Q: The target is the head-to-tail stopper, with sequence: MSSRTISVPDIASESPLYEQSKKWLAENGIDENRVPLESVIVVTDESITYERIVLDENGVPVIGNGQYIQRESVTIPKLSAPETFGL
The starting minibinder is: DLENEVFYFLEKEREVELENGDTIYLYKVYRKVKSEDTPKLIGRAAKRVDKDTKKIIFIQGWGLDAPKAEVKKLLLQQ

The two are predicted to dock like this:
């Protein structure tokens, strides 16, 4: 199984790839507004794994153990490859 | 072009005092296009402030629309 790591700063708003990356994330059902800017996305043949900020029932970020803004790792089926969007 | 001028601003969402007395400030990040009436929510950002020195210990941001350098600048200005 091969994997590829995409750094979020490389595809975020300051990147020339930004518009294409938004399309790629949307095609795979990823809410870009929850993705931490200093994180990575791991893409395999079958899946995408990324971090997202944990939100409570009111959509407010959760403070983990009273000390930090909590993240969770999420793995989803890959519906389209990043290369399809020139990434 | 001045019609397409974009600026960013923060709206305080939450302030949490931690057990050791430090504070986390949480903000919504907005982008406003000068020619448009309504700002767009594009992400969130946070800073943790030391209870004694009042200096920022760390900064965290999320949302791909939110430019990292601009968000950092805004958090330092608060």
């Amino acid at each position: 199984m091969s994997s590829r790591t995409i750094s979020v700063p490389d595809i975020a708003s300051e990147s020339p790839l930004y518009e294409q990356s938004k399309k790629w994330l949307a095609e795979n059902g990823i809410d870009e507004n929850r993705v931490p800017l200093e994180s990575v996305i791991v893409v395999t043949d079958e899946s995408i794994t990324y971090e997202r900020i944990v939100l409570d029932e009111n959509g407010v970020p959760v403070i983990g153990n009273g000390q930090y803004i909590q993240r969770e790792s999420v793995t989803i089926p890959k519906l389209s490859a990043p290369e399809t969007f020139g990434l | 072009d001045l019609e397409n001028e974009v600026f960013y601003f923060l709206e305080k969402e939450r302030e949490v005092e931690l057990e050791n007395g430090d504070t986390i400030y949480l903000y919504k990040v907005y982008r406003k296009v000068k020619s448009e009436d309504t700002p767009k929510l594009i992400g969130r950002a946070a800073k943790r402030v030391d209870k004694d020195t009042k200096k920022i210990i760390f900064i965290q941001g999320w949302g791909l629309d939110a430019p990292k350098a601009e968000v950092k600048k805004l958090l330092l200005q608060q």

A: All structures and outcomes here are computed, so every statement about binding is a prediction rather than a measurement.

Q: The first variant combines binder edits Leu64→Glu, Asp65→Ser and Lys68→Trp. Loop residue Leu64 rests against target Val8, Ile11, Ala12, Leu25 and Val35. Asp65 and helix residue Lys68 form salt bridges with target Lys22 and Glu38, respectively. What happens?

A: This is expected to reduce affinity sharply, and no reliable complex emerges. Losing both bridges and placing an acid near target Glu32 could each contribute. The starting design remains the incumbent.

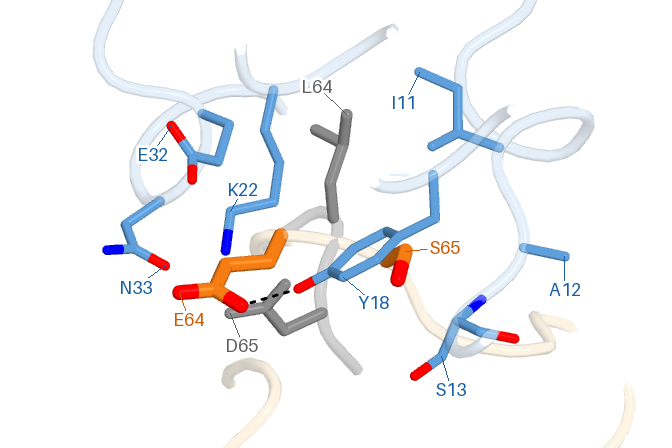
Leu64→Glu and Asp65→Ser near target Tyr18, Lys22 and Glu32, with old side chains gray, new ones orange and target residues blue. Only one of the repeated predictions is pictured each time, with dashes for its possible hydrogen bonds; a bond that most other predictions lack is treated as absent in the text.

Q: And Gly61→Val with Leu64→Pro? The backbone of Gly61, in strand 4, hydrogen-bonds to target Leu37, and that of Leu64 to target Ser13 and Glu32.

A: The pair is computed to be very unfavorable, with uncertain docking. Proline lacks a backbone NH, which may disrupt that bonding.

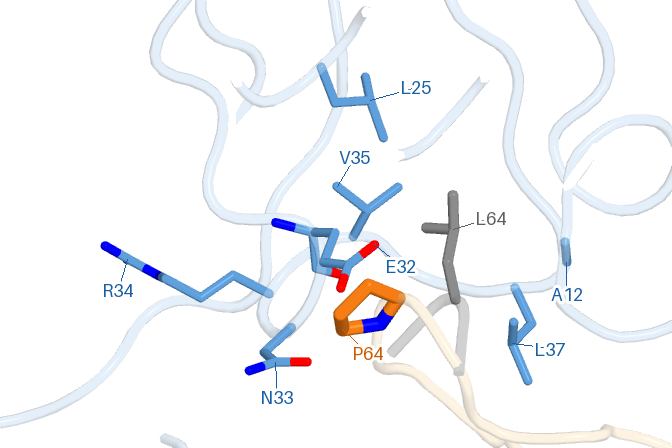
Leu64→Pro, overlaid on the earlier pose, near target Ala12, Glu32 and Val35.

Q: In strand 2, Ile24 lies against target Ile63. What about Ile24→Lys?

A: It is expected to reduce affinity greatly. No dependable pose results, perhaps because a charge suits that nonpolar contact poorly.

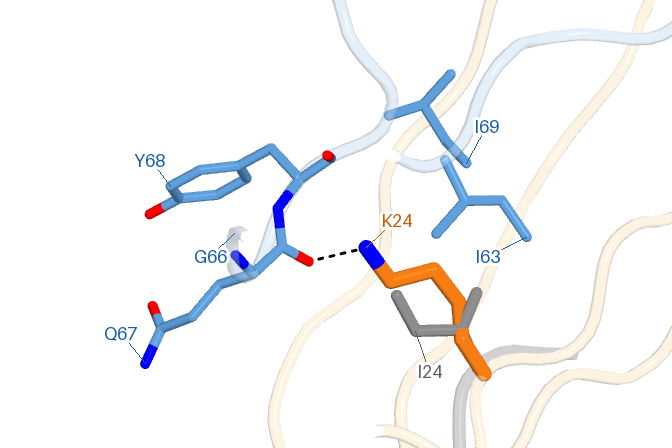
Ile24→Lys near target Ile63 and Ile69.

Q: How does Leu18→Tyr fare? This strand 1 leucine meets target Gly66 and Gln67.

A: The edit is computed to be unfavorable. The binder's placement becomes uncertain; the ring may fit poorly against that target loop.

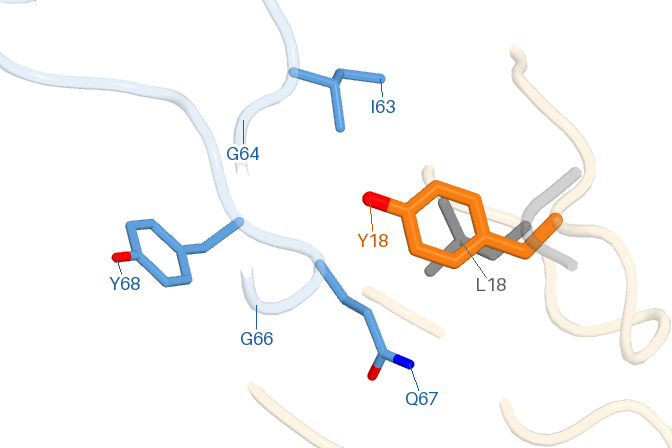
Leu18→Tyr near target Gly66 and Gln67.

Q: Next come Gly61→Ala, Ala66→Asp and Glu70→Tyr. Gly61 bonds to target Leu37, loop residue Ala66 grazes target Ser13 and Leu37, and helical Glu70 has no lasting contact.

A: Together they are computed to be strongly unfavorable. Without a credible pose, the cause is unclear. The incumbent is still the starting design.

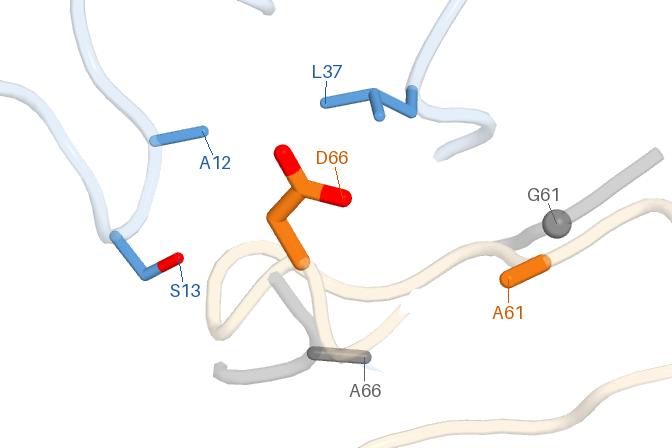
Gly61→Ala and Ala66→Asp near target Ser13 and Leu37.

Q: What of Phe58→Trp with Gly61→Ile, both in strand 4? Phe58 makes no consistent contact, and Gly61 offers only its backbone bond.

A: This variant is expected to enhance affinity and becomes the incumbent. Trp58 reaches target Tyr68, while Ile61 keeps the bond and adds side-chain contact with target Leu37. Either addition may help. Position 61 evidently has room, so the earlier valine and alanine variants may have suffered from their accompanying edits.

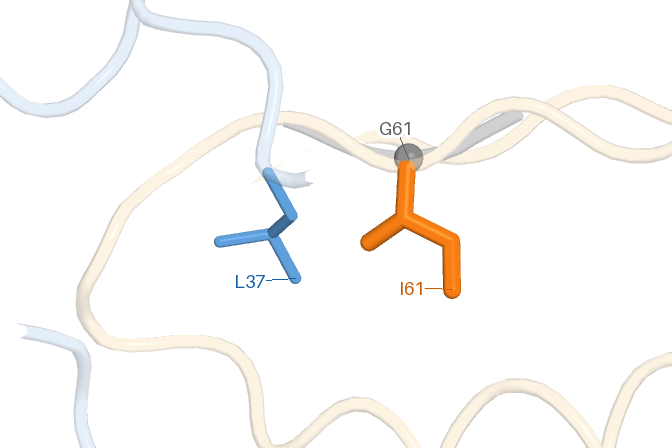
Gly61→Ile beside target Leu37.

Q: And Asp65→Gly? The loop aspartate hydrogen-bonds to target Tyr18 and pairs with target Lys22, but sits near target Glu32.

A: Expected to enhance affinity greatly, this gives the new incumbent. Gly65 only brushes the target, but binder Leu41 gains a backbone hydrogen bond to target Asn33, and binder Trp62 meets target Val35. Relieving charge repulsion and freeing the loop probably outweigh the lost bonds.

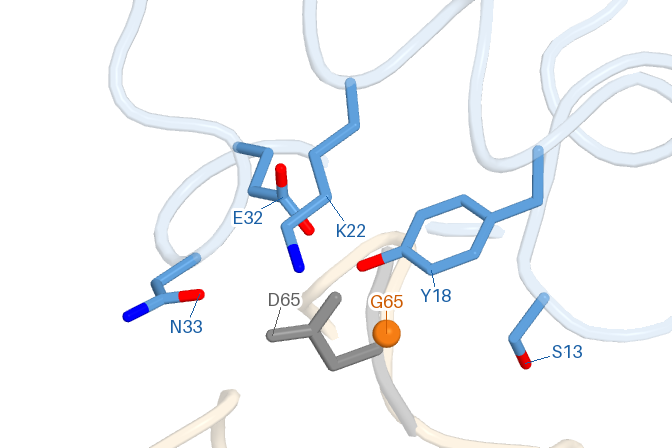
Asp65→Gly near target Tyr18, Lys22 and Glu32.

Q: What about Pro67→Met with Ala69→Val? Loop residue Pro67 leans on target Glu14, to which the backbone of helical Ala69 hydrogen-bonds.

A: The combination is computed to be unfavorable. Val69 keeps its bond and Met67 reaches target Val8, Ala12 and Leu37, but binder Arg14 loses its hold on target Pro61 and Ile63. Local gains may come at a cost elsewhere.

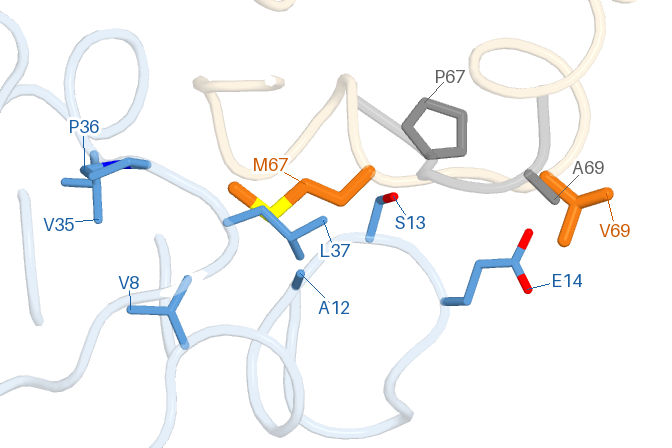
Pro67→Met and Ala69→Val near target Ala12, Glu14 and Leu37.

Q: Consider Ile42→Met with Lys68→Asn. Ile42, in strand 3, grazes target Asn33, and Lys68 pairs with target Glu38.

A: They are expected to reduce affinity substantially, and no trustworthy complex forms. The missing salt bridge is a plausible cause, though neither edit is isolated.

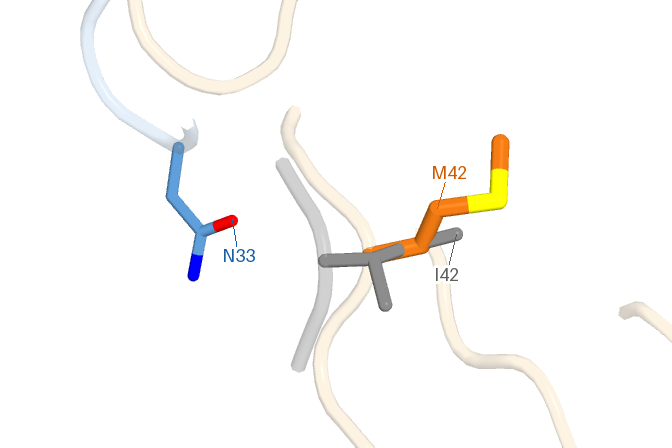
Ile42→Met, overlaid on the earlier pose, near target Asn33.

Q: And Leu64→Val alone? The leucine occupies the target pocket lined by Val8, Ile11, Ala12, Tyr18, Leu25 and Val35.

A: Affinity is expected to stay about the same, so the incumbent stands. Valine no longer reaches target Val8 or Ile11, but keeps the rest of that lining and backbone bonds to target Ser13 and Glu32, which apparently suffices.

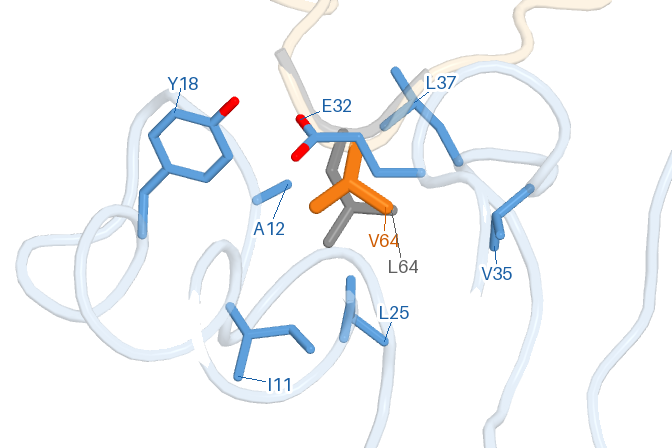
Leu64→Val near target Ala12, Tyr18, Leu25 and Val35.

Q: What about Glu13→Ile with Arg44→Tyr? Glu13, in strand 1, skims target Gly59 to Pro61. Arg44, in strand 3, bonds to target Gly59's backbone and rests on target Pro61.

A: The result is computed to be highly unfavorable, with no settled pose. Tyrosine may be unable to reproduce arginine's bond.

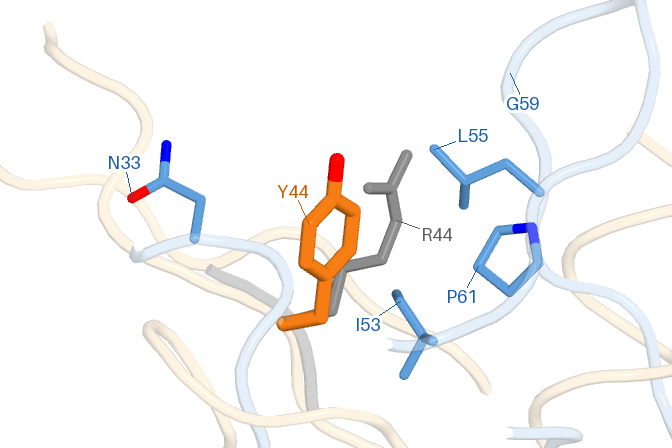
Arg44→Tyr, overlaid on the earlier pose, near target Gly59 and Pro61.

Q: How about Ile42→Trp, where isoleucine only brushes target Asn33?

A: This is expected to reduce affinity severely. The docking is unreliable, and so faint an original contact does not explain why.

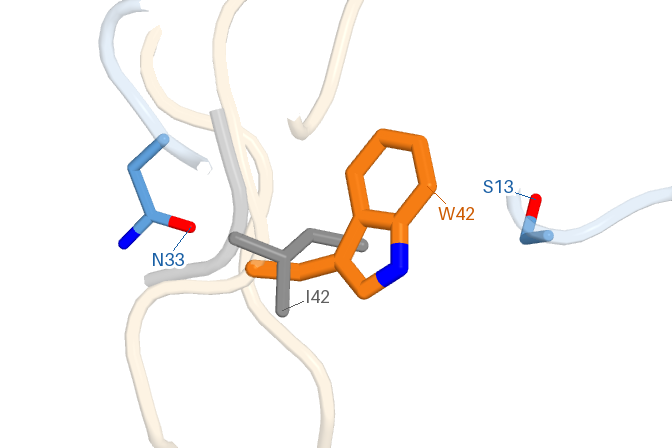
Ile42→Trp, overlaid on the earlier pose, near target Ser13 and Asn33.

Q: Next are Glu13→Asp, Arg44→Leu and Pro67→Val. Glu13 skims the target's Gly59 loop, Arg44 bonds to it, and Pro67 meets target Glu14.

A: These are computed to be very unfavorable. Val67 keeps its contact, Asp13 has no stable one, and Leu44 shifts to target Ile53. Binder Arg14 also loses its bond to target Pro61, so that loop probably lacks two useful anchors.

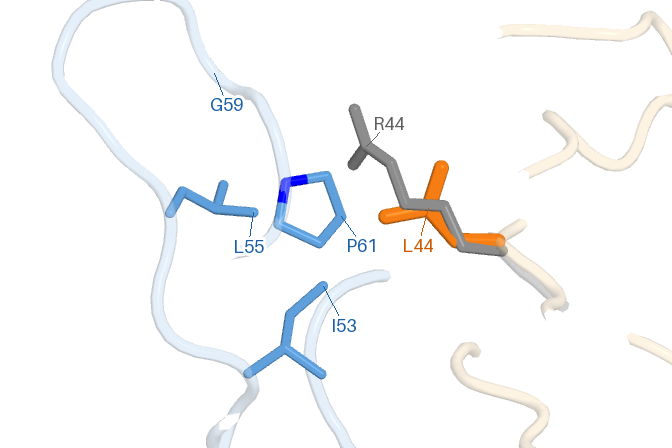
Arg44→Leu near target Ile53, Gly59 and Pro61.

Q: And Glu13→Phe, Arg14→Leu and Pro67→Asn? Arg14, in strand 1, touches target Val60 and Ile63 and bonds to target Pro61's backbone. Glu13 and Pro67 sit as before.

A: The trio is expected to reduce affinity. Phe13 meets target Pro61 and Asn67 hydrogen-bonds to target Glu14, but Leu14 only grazes target Val60, and binder Arg44 loses its bond. Again, the missing arginine bonds may be responsible.

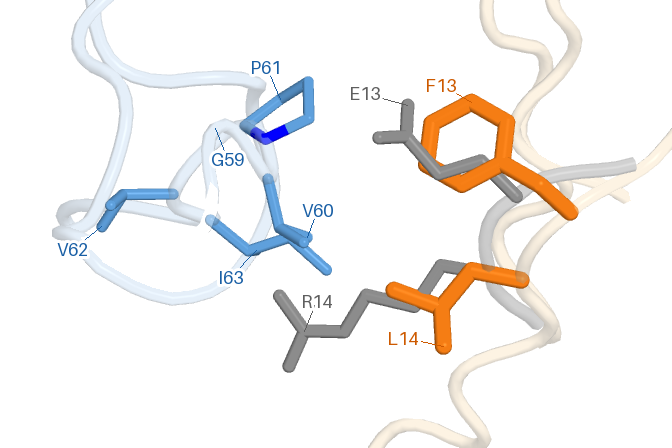
Arg14→Leu and Glu13→Phe near target Val60, Pro61 and Ile63.

Q: What about Ile42→Tyr, Trp58→Ser and Leu64→Arg? Ile42 brushes target Asn33, Trp58 now only skims target Gln67 and Tyr68, and Leu64 fills the pocket.

A: This variant is computed to be favorable and becomes the incumbent. Arg64 retains much of the pocket contact, hydrogen-bonds to target Ser21 and the backbone of target Ile11, and forms a salt bridge with target Glu32. Tyr42 makes faint contact and Ser58 nothing lasting. Arginine's long stem and charged tip plausibly suit this mixed pocket, though its contribution is not isolated.

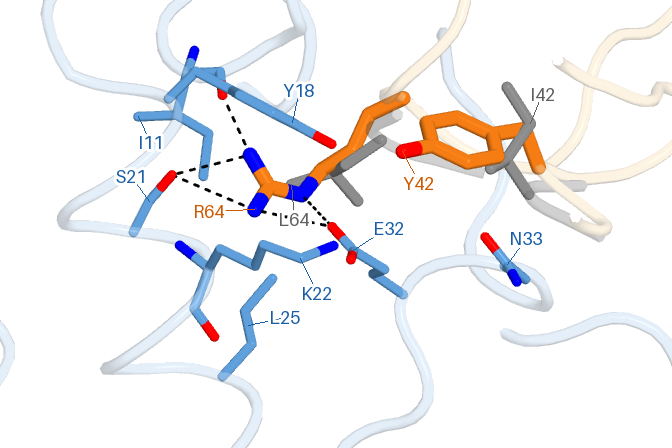
Leu64→Arg and Ile42→Tyr near target Tyr18, Ser21, Glu32 and Asn33.

Q: And Glu13→Gln with Pro67→Glu? Glu13 now rests on target Pro61, and Pro67 on target Glu14.

A: They are expected to reduce affinity considerably, leaving the pose in doubt. The new glutamate might repel target Glu14 or loosen the binder's loop.

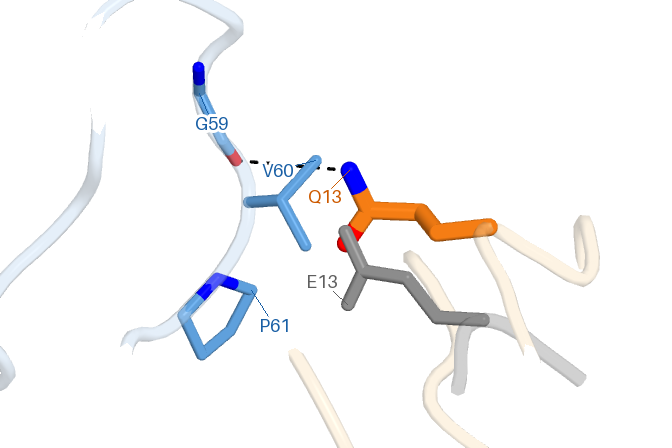
Glu13→Gln near target Val60 and Pro61.

Q: What of Leu41→Ala with Tyr42→Gly, in strand 3? Leu41's backbone bonds to target Asn33, and Tyr42 grazes target Tyr18 and Asn33.

A: The pair is computed to be strongly unfavorable. Both new residues merely brush target Asn33, the bond disappears, and binder Glu13 and Ile24 lose contacts. Stripping these side chains may destabilize the strand.

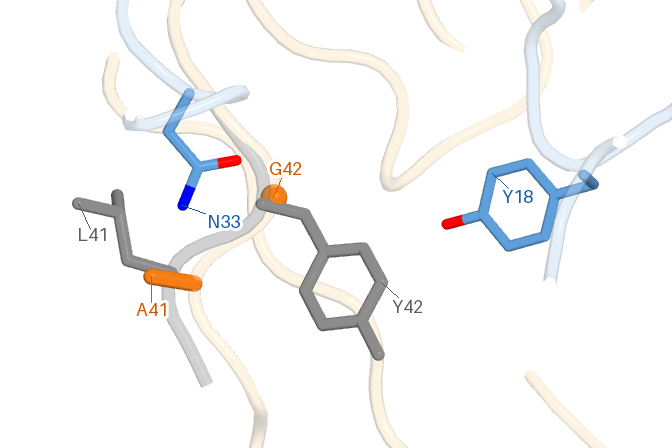
Leu41→Ala and Tyr42→Gly near target Tyr18 and Asn33.

Q: And Lys68→Pro? The lysine lies against target Leu37 and pairs with target Glu38.

A: That is expected to reduce affinity sharply, with no convincing pose. Proline removes the salt bridge and may distort the helix.

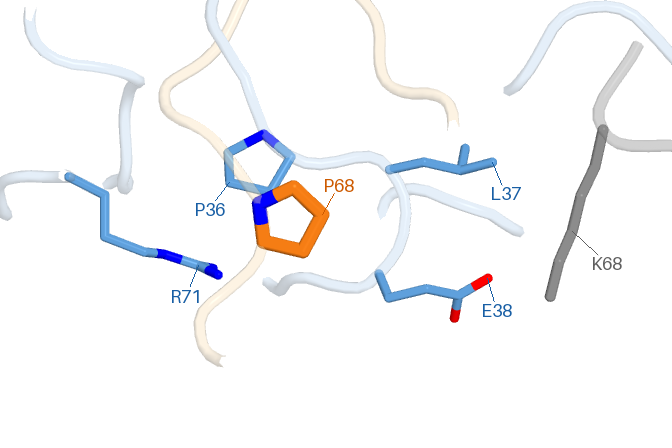
Lys68→Pro, overlaid on the earlier pose, near target Leu37 and Glu38.

Q: Which design is best overall?

A: The incumbent, carrying Ile42→Tyr, Phe58→Ser, Gly61→Ile, Leu64→Arg and Asp65→Gly. Its interface is confidently modelled, and its predicted affinity is far above the start's: DLENEVFYFLEKEREVELENGDTIYLYKVYRKVKSEDTPKLYGRAAKRVDKDTKKIISIQIWGRGAPKAEVKKLLLQQ

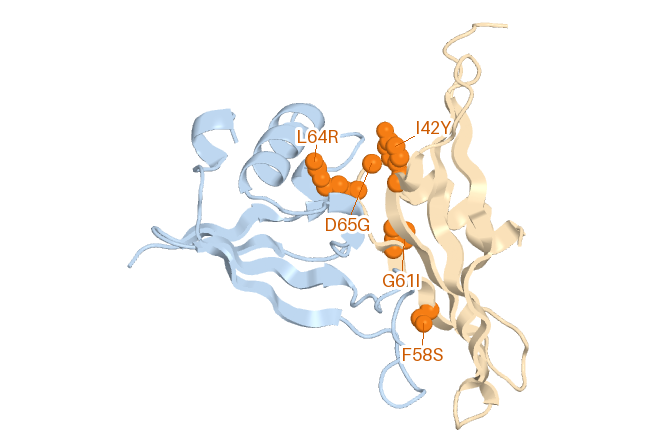
The final complex, target pale blue and binder pale orange, with side chains that differ from the start as orange spheres.

Q: What does this target want from a binder?

A: The predictions favor backbone pairing of binder positions 61 and 63 with target Leu37 and Val35, with nonpolar Ile61 and aromatic Trp62 covering that surface. Binder position 64 suits an aliphatic side chain or arginine, which also engages target Glu32. At 65, glycine is clearly preferred to aspartate.

They also favor keeping binder Arg14 and Arg44 bonded to the target's Gly59–Pro61 loop, Lys68 paired with target Glu38, and nonpolar Leu18 and Ile24. Every variant replacing binder Glu13 or Pro67 fares worse, though always alongside other edits. The predictions discourage acids near target Glu32, proline at binder 64 or 68, tryptophan at 42, and shrinking 41 and 42 together.